# Shaping a minibinder against a rubrerythrin-domain protein

The target is a rubrerythrin diiron-binding domain-containing protein from Chloroflexota.

Target sequence: MAIDKETELHYFQLLNDIASGERQHGMYIQAWADKTQDPELKACLSMVADREFSHYHIFKRRISELGYSWIEDSEDPVLEERLRVNGSDMPDVEKARFAKDKMAQRPSPTTRERCESAMSDDTVDPLTQSLLSWFSDVEVDSNFHLGQSYARIEANVE

Starting binder: SSSSPFFLFLYNLMQIIDDDDDDDIDFEEFMDKVVDVVMELLEEGGDALEIADAEVMTIRLYKRYKKEKQ

Computed backbone of the complex, before any changes:
Amino acid sequence: MAIDKETELHYFQLLNDIASGERQHGMYIQAWADKTQDPELKACLSMVADREFSHYHIFKRRISELGYSWIEDSEDPVLEERLRVNGSDMPDVEKARFAKDKMAQRPSPTTRERCESAMSDDTVDPLTQSLLSWFSDVEVDSNFHLGQSYARIEANVE
Amino acid sequence: SSSSPFFLFLYNLMQIIDDDDDDDIDFEEFMDKVVDVVMELLEEGGDALEIADAEVMTIRLYKRYKKEKQ
């Protein structure tokens, strides 16, 4: 007899939130990449956006393998604001400051904190733990590159 | 060094192109194969950043291929 997987997977909501958040973050990072005239920033933003769309697909696939469907039922109310700012004619330095301010305002528990908890939870299946670990490592690298780009842009302002 | 992840991604991209003569390979179909390769490399204990770099290179090759087909 098959067991209803939605009622037994306590980490489904984490996976669904990751997929949705990565899709949204990829969208507004790509919008910025499309607008910037700074070639180095454009390369960095495009690389991060590609990674985030990949993460969306990876976690959507994992959700499907576990017997569920991805549900975009908790839209980030910041998405529309992020798209407007990042897609606007605002200078890169102001977009960078906006991004850093939003990162500093993220509520707890963050997605990273939730991932770290799941990676040490023996009731989470091993493949999902491996994906979360990989995702976490890649996200640290992405944030480092973004931080380097933002610092360069801010240093260039007279 | 570690160009093995990129060759696995490239091999799978070429199989997708060879299997679809009508030029309607969409991004979702391509990403299904990318996900297959990522999961295989992770199961084999591959390095996280090498996999991520190879993945992005492959995505960029796909985007260039689709742009040239327009």
């Amino acid at each position: 007899m098959a067991i209803d997987k939605e009622t037994e997977l306590h980490y489904f909501q984490l996976l669904n939130d990751i997929a949705s958040g990565e899709r949204q973050h990829g969208m507004y990072i790509q919008a910025w990449a499309d607008k910037t005239q700074d070639p180095e920033l454009k390369a960095c933003l495009s690389m991060v956006a590609d990674r985030e769309f990949s993460h969306y697909h990876i976690f959507k696939r994992r959700i499907s393998e576990l017997g569920y469907s991805w549900i975009e039922d908790s839209e980030d109310p910041v998405l529309e604001e992020r798209l407007r700012v990042n897609g606007s004619d605002m200078p890169d330095v102001e977009k960078a400051r906006f991004a850093k301010d939003k990162m500093a305002q993220r509520p707890s528990p963050t997605t990273r904190e939730r991932c770290e908890s799941a990676m040490s939870d023996d009731t989470v299946d091993p493949l999902t733990q491996s994906l979360l670990s990989w995702f976490s490592d890649v996200e640290v690298d992405s944030n480092f590159h973004l931080g380097q780009s933002y610092a360069r842009i801010e240093a260039n302002v007279e | 060094s570690s160009s093995s992840p990129f060759f696995l991604f490239l091999y799978n991209l070429m199989q997708i192109i060879d299997d679809d003569d009508d030029d309607d390979i969409d991004f979702e179909e391509f990403m299904d194969k990318v996900v297959d390769v990522v999961m295989e490399l992770l199961e084999e204990g591959g390095d996280a950043l090498e996999i991520a770099d190879a993945e992005v290179m492959t995505i960029r090759l796909y985007k260039r291929y689709k742009k040239e087909k327009q």

Every structure and binding outcome here is a computed prediction rather than a measurement.

## The contact faces of helices 2 and 3

Trial 1 makes A52L and R60Y in the starting design, our first template. On binder helix 3, Ala52 touches target Val138, and Arg60 forms a salt bridge with target Asp50. Would you keep this variant or drop it?

Result: Drop it; predicted binding suffers greatly. No reliable complex emerges, perhaps through crowding or the lost charge. The template changes only when a variant beats it.

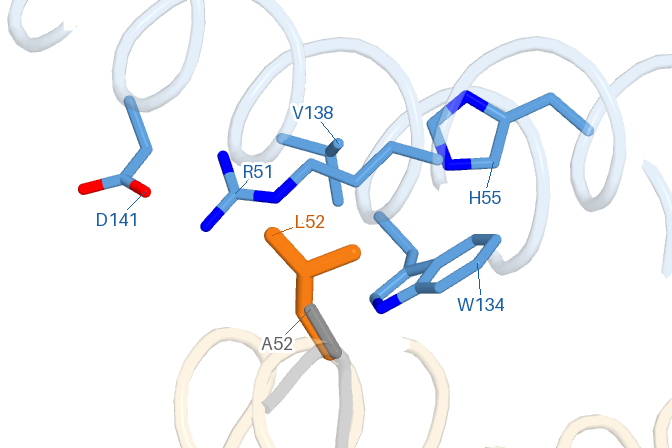
A52L near target Trp134 and Val138, with the old side chain gray, the new one orange and target residues blue. The close-ups each come from a single predicted structure, whose polar contacts are dashed; the description keeps to bonds found in a majority of the models.

Trial 2 combines E28L, L49A, I51L and K63L. Binder Glu28 grazes target His57 and Lys60, while Leu49 meets the target's Val138 and Asp141, Ile51 its Trp134, and Lys63 its Asp50. Would this variant lose its grip?

Result: Yes, its modelled grip loosens sharply. Without a dependable docked structure, we cannot apportion blame.

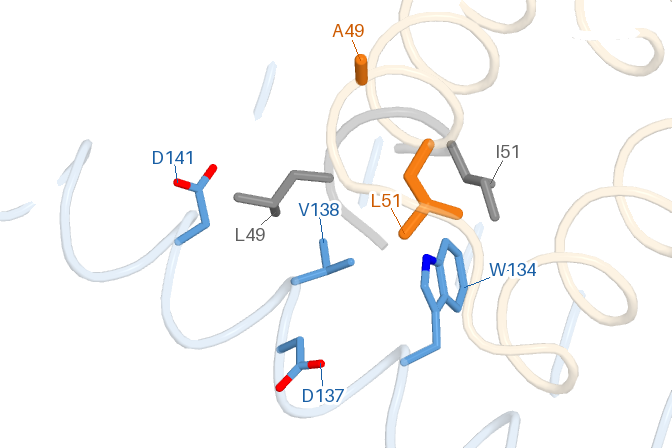
L49A and I51L, overlaid on the template's pose, beside target Trp134 and Val138.

Trial 3 makes V35I and L42D on binder helix 2. Val35 lies against target His57, Ile58 and Arg61, and Leu42 against target Trp134. Is the effect on affinity positive, negative or null?

Result: Strongly negative, by prediction. The binder finds no convincing placement, plausibly because burying a carboxylate against tryptophan is costly.

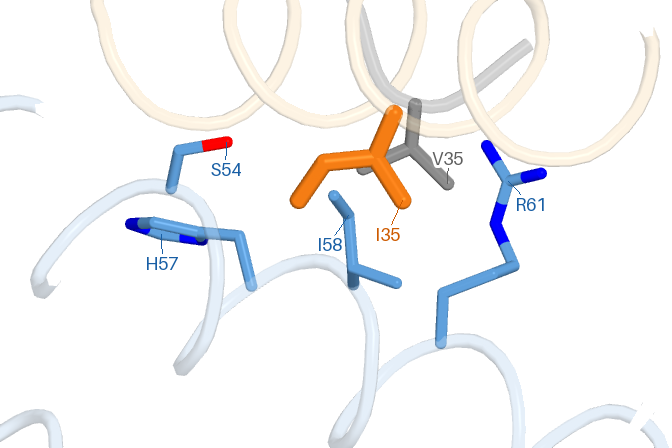
V35I, overlaid on the template's pose, near target His57, Ile58 and Arg61.

Trial 4 brings F27L, M31T, M39F and I51A. Binder Phe27 brushes target His57; Met31 meets the target's Ser54 and His57, Met39 its Arg61, Glu65 and Leu131, and Ile51 its Trp134. Is binding preserved, improved or reduced?

Result: Greatly reduced in the prediction, with no trustworthy pose. Shrinking three nonpolar side chains may remove too much packing.

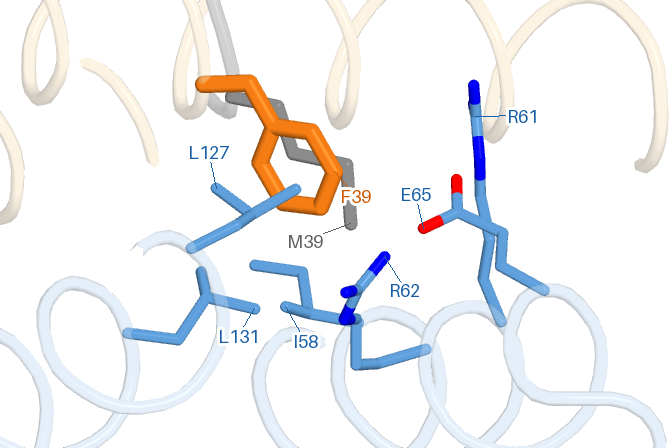
M39F among target Arg61, Glu65 and Leu131.

Trial 5 pairs D36Y with A52K. Binder Asp36 makes a salt bridge to target Arg61, and Ala52 rests on target Val138. How does binding shift, if at all?

Result: Predicted binding shifts downward. The new lysine hydrogen-bonds to target Ser54 and His55, but the tyrosine finds no lasting partner, and binder Asp32 loses its backbone hydrogen bond to Arg61. Losses around that arginine probably outweigh the gains.

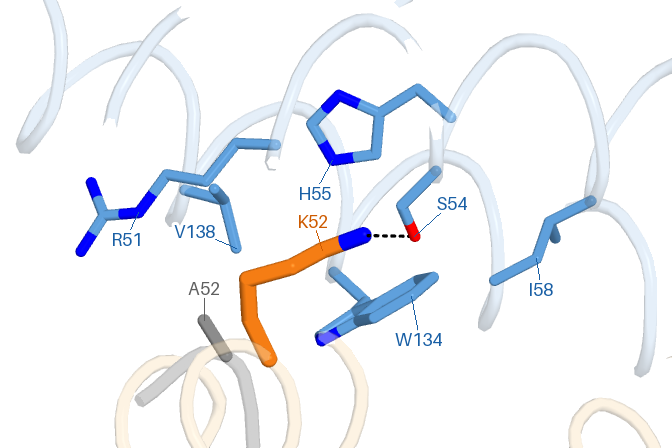
A52K with target Arg51, Ser54, His55 and Trp134.

Trial 6 makes M31T and V35I. Binder Met31 touches the target's Ser54 and His57, and Val35 its His57, Ile58 and Arg61. Is this a gain or a loss for binding?

Result: A predicted loss. Isoleucine keeps valine's partners, but threonine misses Ser54, and binder Asp32 loses its salt bridge to Arg61. The shorter, more polar threonine may be responsible.

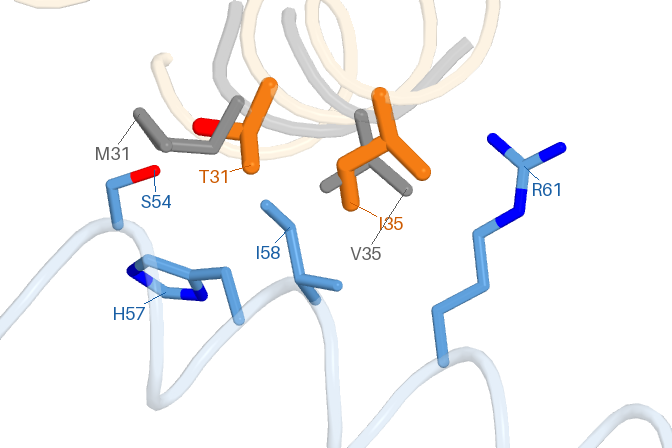
M31T and V35I facing target Ser54, His57, Ile58 and Arg61.

## Nonpolar contacts, polar edges and a loop

Trial 7 changes only binder Leu49, which sits against target Val138 and Asp141. Would you keep L49N or drop it?

Result: Drop it; computed binding suffers badly. Asparagine gives up both contacts and merely skims target Asp137. The two side chains are similar in size, so nonpolar character is probably what matters.

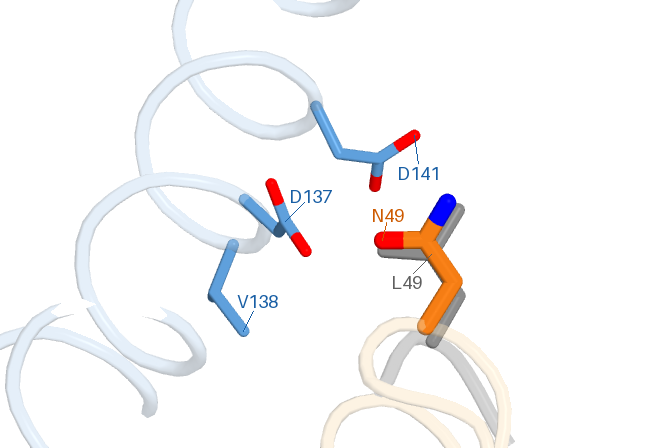
L49N beside target Asp137, Val138 and Asp141.

Trial 8 is M39Y. Binder Met39 lies against target Arg61, Glu65 and Leu131. If this variant were made, would it lose grip?

Result: No, its grip is expected to tighten, and M39Y enters the template. Tyr39 contacts target Leu127 and Leu131 and hydrogen-bonds to Glu65. Tyrosine seems suited to this mixed patch, offering a ring to the leucines and a hydroxyl to the carboxylate. The gain comes even though binder Asp32 loses its salt bridge.

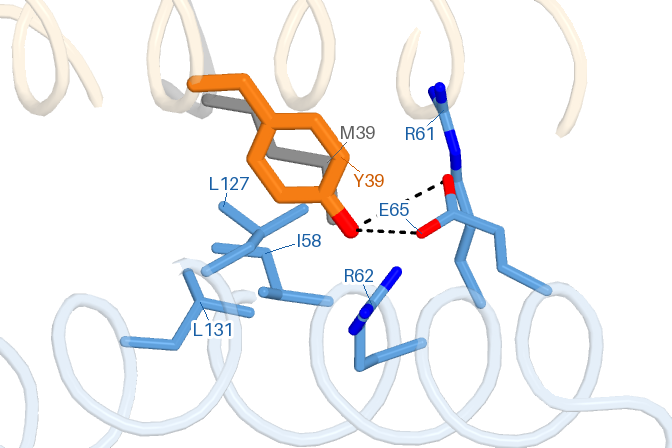
M39Y near target Glu65, Leu127 and Leu131.

Trial 9 makes D24S in a binder loop, where Asp24 has no consistent target partner. Is the effect on affinity positive, negative or null?

Result: Essentially null, as modelled. Serine also stays clear of the target, which likely explains it. The template keeps Asp24.

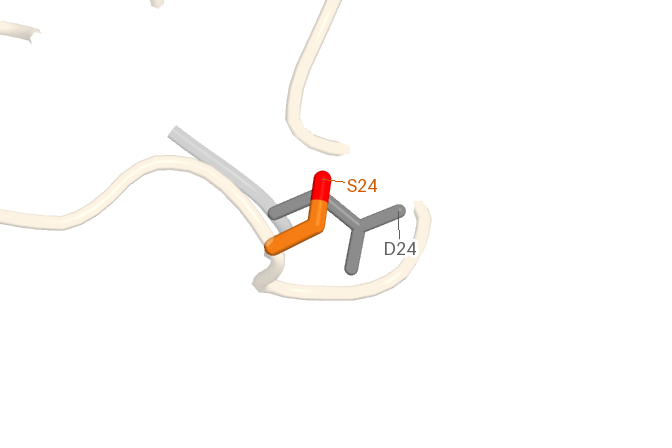
D24S, with no target residue near enough to draw.

Trial 10 combines D32S and E55Q. Binder Asp32 has a backbone hydrogen bond with target Arg61, and Glu55 hydrogen-bonds to target Ser54. Is binding preserved, improved or reduced?

Result: Predicted binding is reduced. Gln55 retains its hydrogen bond, but Ser32 scarcely reaches Arg61, and binder Val56 leaves target Arg51. A weaker hold on these arginines is a plausible cause.

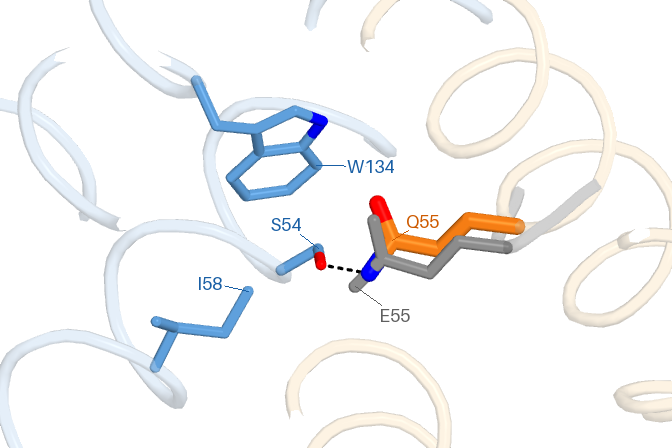
E55Q beside target Ser54, Ile58 and Trp134.

Trial 11 tests I51A alone. Binder Ile51 leans on target Trp134. Can you tell how binding shifts, if at all?

Result: It shifts steeply downward in the prediction. Alanine hardly reaches the ring, and binder Ala48 loses contact with target Asp137. A methyl group appears too small to cover the tryptophan, which may also help explain trial 4.

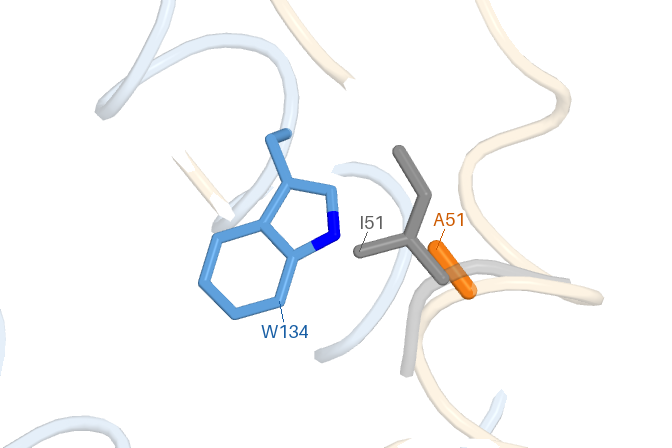
I51A next to target Trp134.

Trial 12 makes F27N, Y39M, V56L and K63A. Binder Phe27 touches the target's His57, Tyr39 its Glu65, Leu127 and Leu131, and Val56 its Asp50 and Arg51; binder Lys63 grazes Asp50. A gain or a loss?

Result: A loss in computed binding. Asn27 and Ala63 lack steady partners, Leu56 trades Arg51 for target Met47, and Met39 forfeits the Glu65 hydrogen bond. Given trial 8, removing tyrosine probably contributes.

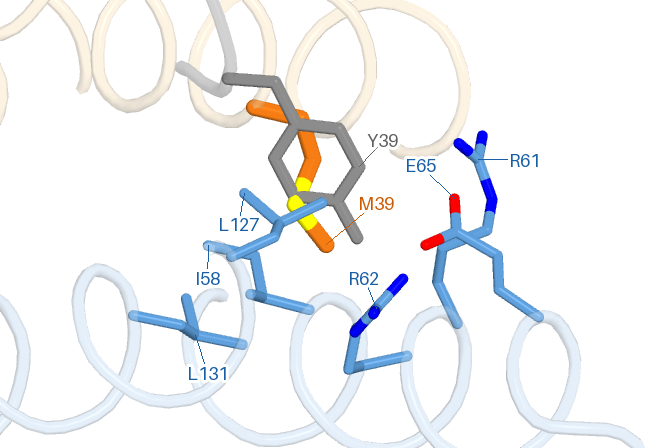
Y39M among target Arg62, Glu65, Leu127 and Leu131.

## Around target Trp134, Val138 and Arg61

Trial 13 pairs D36N with L42F. Binder Asp36 forms a salt bridge with target Arg61, while Leu42 nestles against target Leu131 and Trp134. Keep it or drop it?

Result: Drop it; predicted binding suffers heavily. The salt bridge becomes a hydrogen bond. Phe42 adds target Ser130, but binder Val38 loses Trp134 and Tyr39 loses target Leu127. The bulky ring may displace its neighbours, though the missing charge could matter as much.

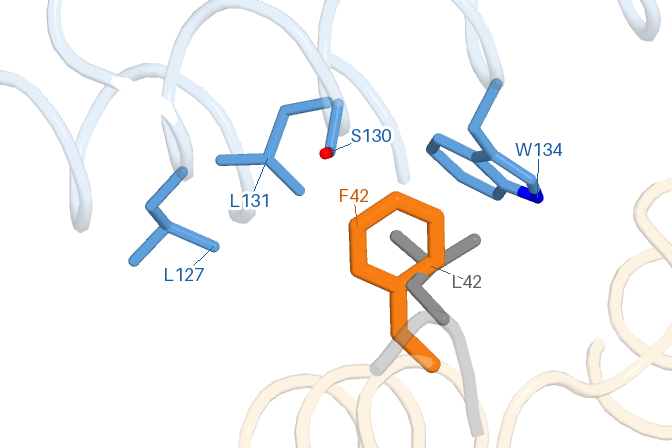
L42F against target Ser130, Leu131 and Trp134.

Trial 14 brings S2L, L49V, A54S and I59L. The binder's Ser2 and Ala54 lack steady target contacts, Leu49 touches target Val138 and Asp141, and Ile59 brushes target Ser54. Would this variant lose grip?

Result: No, its modelled grip stays about the same, and the template stands. Val49 keeps Asp141, and Leu59 reaches target Asp50. Unlike asparagine, valine may preserve enough nonpolar surface at position 49.

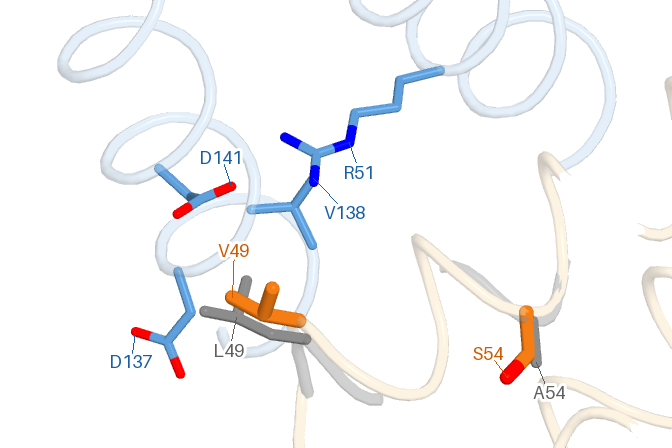
L49V and A54S near target Arg51, Val138 and Asp141.

Trial 15 combines V35A and A52K. Binder Val35 contacts target Ile58 and Arg61, and Ala52 contacts target Val138. Is the effect positive, negative or null?

Result: About null for predicted affinity, so neither mutation is retained. Ala35 loses Ile58, while Lys52 again hydrogen-bonds to target Ser54 and His55. The effects may cancel, or both may be small.

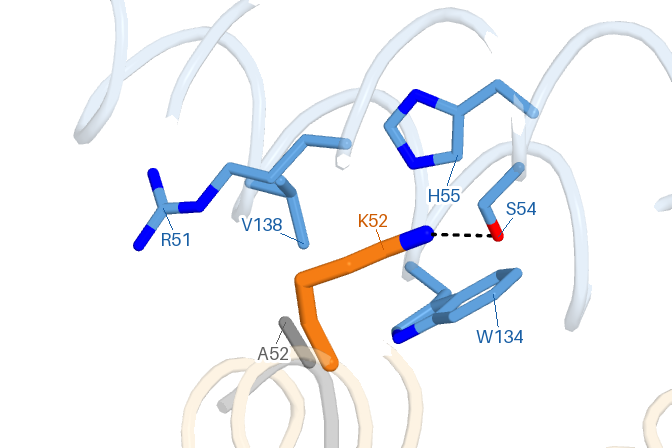
A52K among target Ser54, His55, Trp134 and Val138.

Trial 16 makes M31E, L49F, A52D and D53E. Binder Met31 touches the target's His57, Leu49 its Val138 and Asp141, and Ala52 its Val138; Asp53 pairs with target Arg51. Is binding preserved, improved or reduced?

Result: Severely reduced, by prediction. There is no credible complex to inspect, but placing new carboxylates at two packing positions is a possible cause.

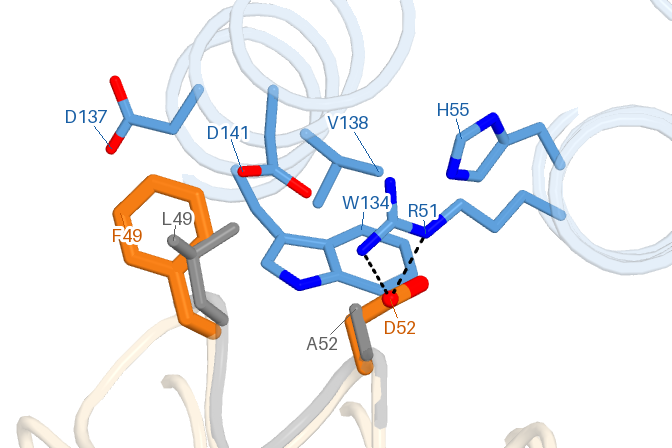
A52D and L49F near target Arg51, Val138 and Asp141.

## Across target His57, Ile58 and Trp134

Trial 17 makes M31V and L42I. Binder Met31 rests on target His57, and Leu42 on target Leu131 and Trp134. How does binding shift, if at all?

Result: Computed binding hardly shifts, and the template is unchanged. Both replacements keep those partners, and Ile42 adds target Ser130. These sites seem to tolerate modest aliphatic swaps.

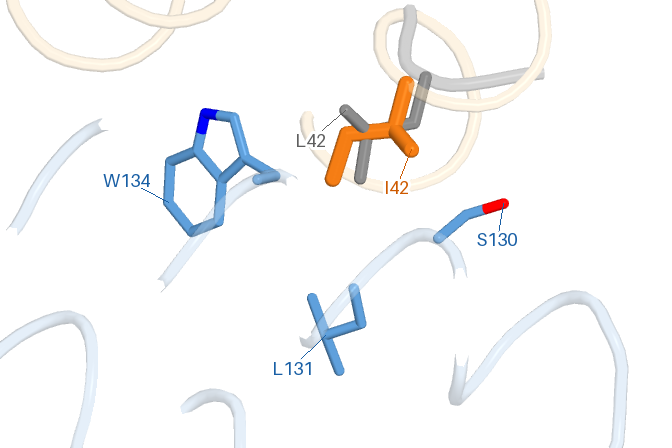
L42I beside target Ser130, Leu131 and Trp134.

Trial 18 pairs D26T with V35I. Binder Asp26 sits in a loop without a steady target partner, and Val35 touches target Ile58 and Arg61. Would this be a gain or a loss?

Result: A predicted gain, and both mutations join the template. Ile35 also reaches target His57, while Thr26 remains unengaged. Extra packing may help, although the loop mutation could contribute. In hindsight, the setbacks in trials 3 and 6 may owe more to V35I's companions.

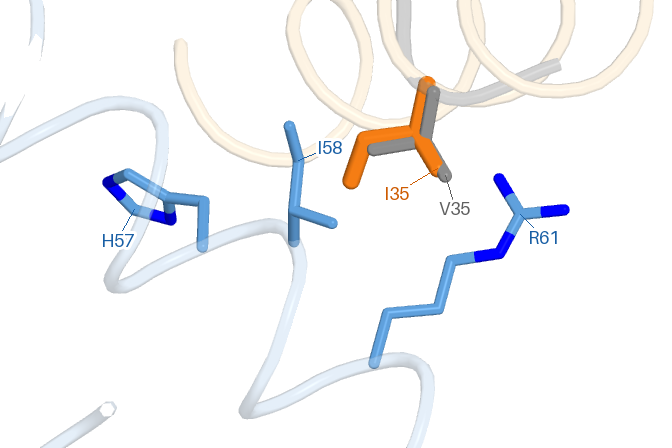
V35I facing target His57, Ile58 and Arg61.

Trial 19 brings D21K, V38L, E55M and M57Y. The binder's Asp21 and Met57 have no regular target contacts, Val38 touches target Trp134, and Glu55 hydrogen-bonds to target Ser54. Would you keep it or drop it?

Result: Keep it; predicted binding improves, and all four mutations carry forward. Leu38 and Met55 each contact target Ile58 and Trp134. Fuller nonpolar packing plausibly outweighs losing the hydrogen bond and binder Ile35's contact with target His57, though no single mutation can claim the credit.

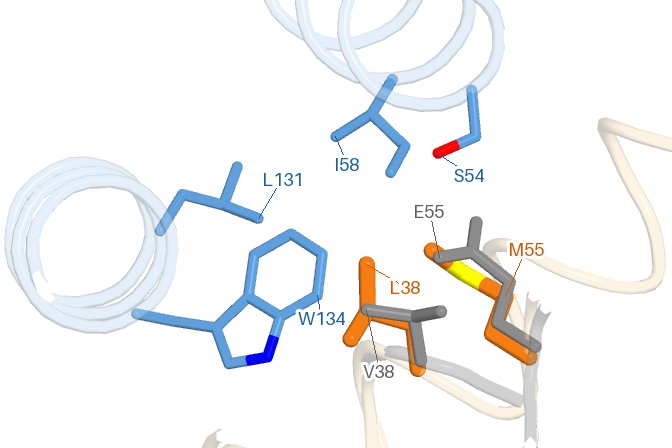
E55M and V38L with target Ile58 and Trp134.

## The whole interface

The best design comes from trial 19 and carries D21K, D26T, V35I, V38L, M39Y, E55M and M57Y. It is predicted to bind far better than the start, with a confidently modelled interface.

Final binder: SSSSPFFLFLYNLMQIIDDDKDDDITFEEFMDKVIDVLYELLEEGGDALEIADAMVYTIRLYKRYKKEKQ

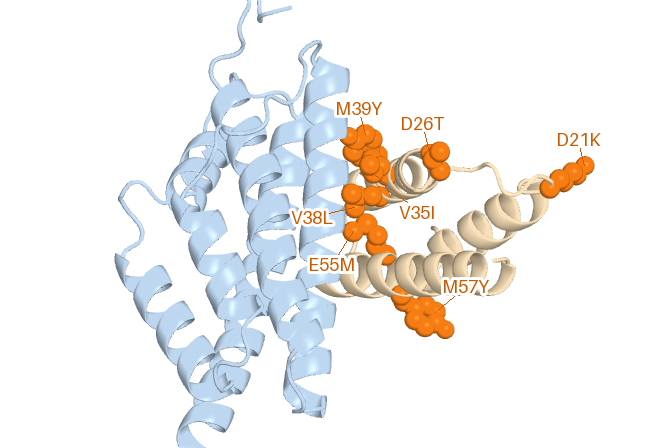
The final complex, with the target pale blue, the binder pale orange and side chains that differ from the start as orange spheres.

So what does this target want? The predictions favor nonpolar cover over its Ile58, Leu131 and Trp134, supplied by binder Ile35, Leu38, Leu42 and Met55. Single mutations give the clearest lessons for the binder: tyrosine at 39, reaching target Glu65 and the nearby leucines; an aliphatic side chain at 49; and isoleucine's bulk at 51.

Around that core, the favored designs keep binder Asp32 and Asp36 facing target Arg61, Asp53 facing target Arg51, and Arg60 and Lys63 facing target Asp50.

The predictions argue against asparagine at binder position 49 and alanine at 51. Less certainly, because those mutations came in groups, they disfavor weakening the hold on target Arg61, an aromatic ring at binder position 42, and acidic side chains at 31, 42 or 52.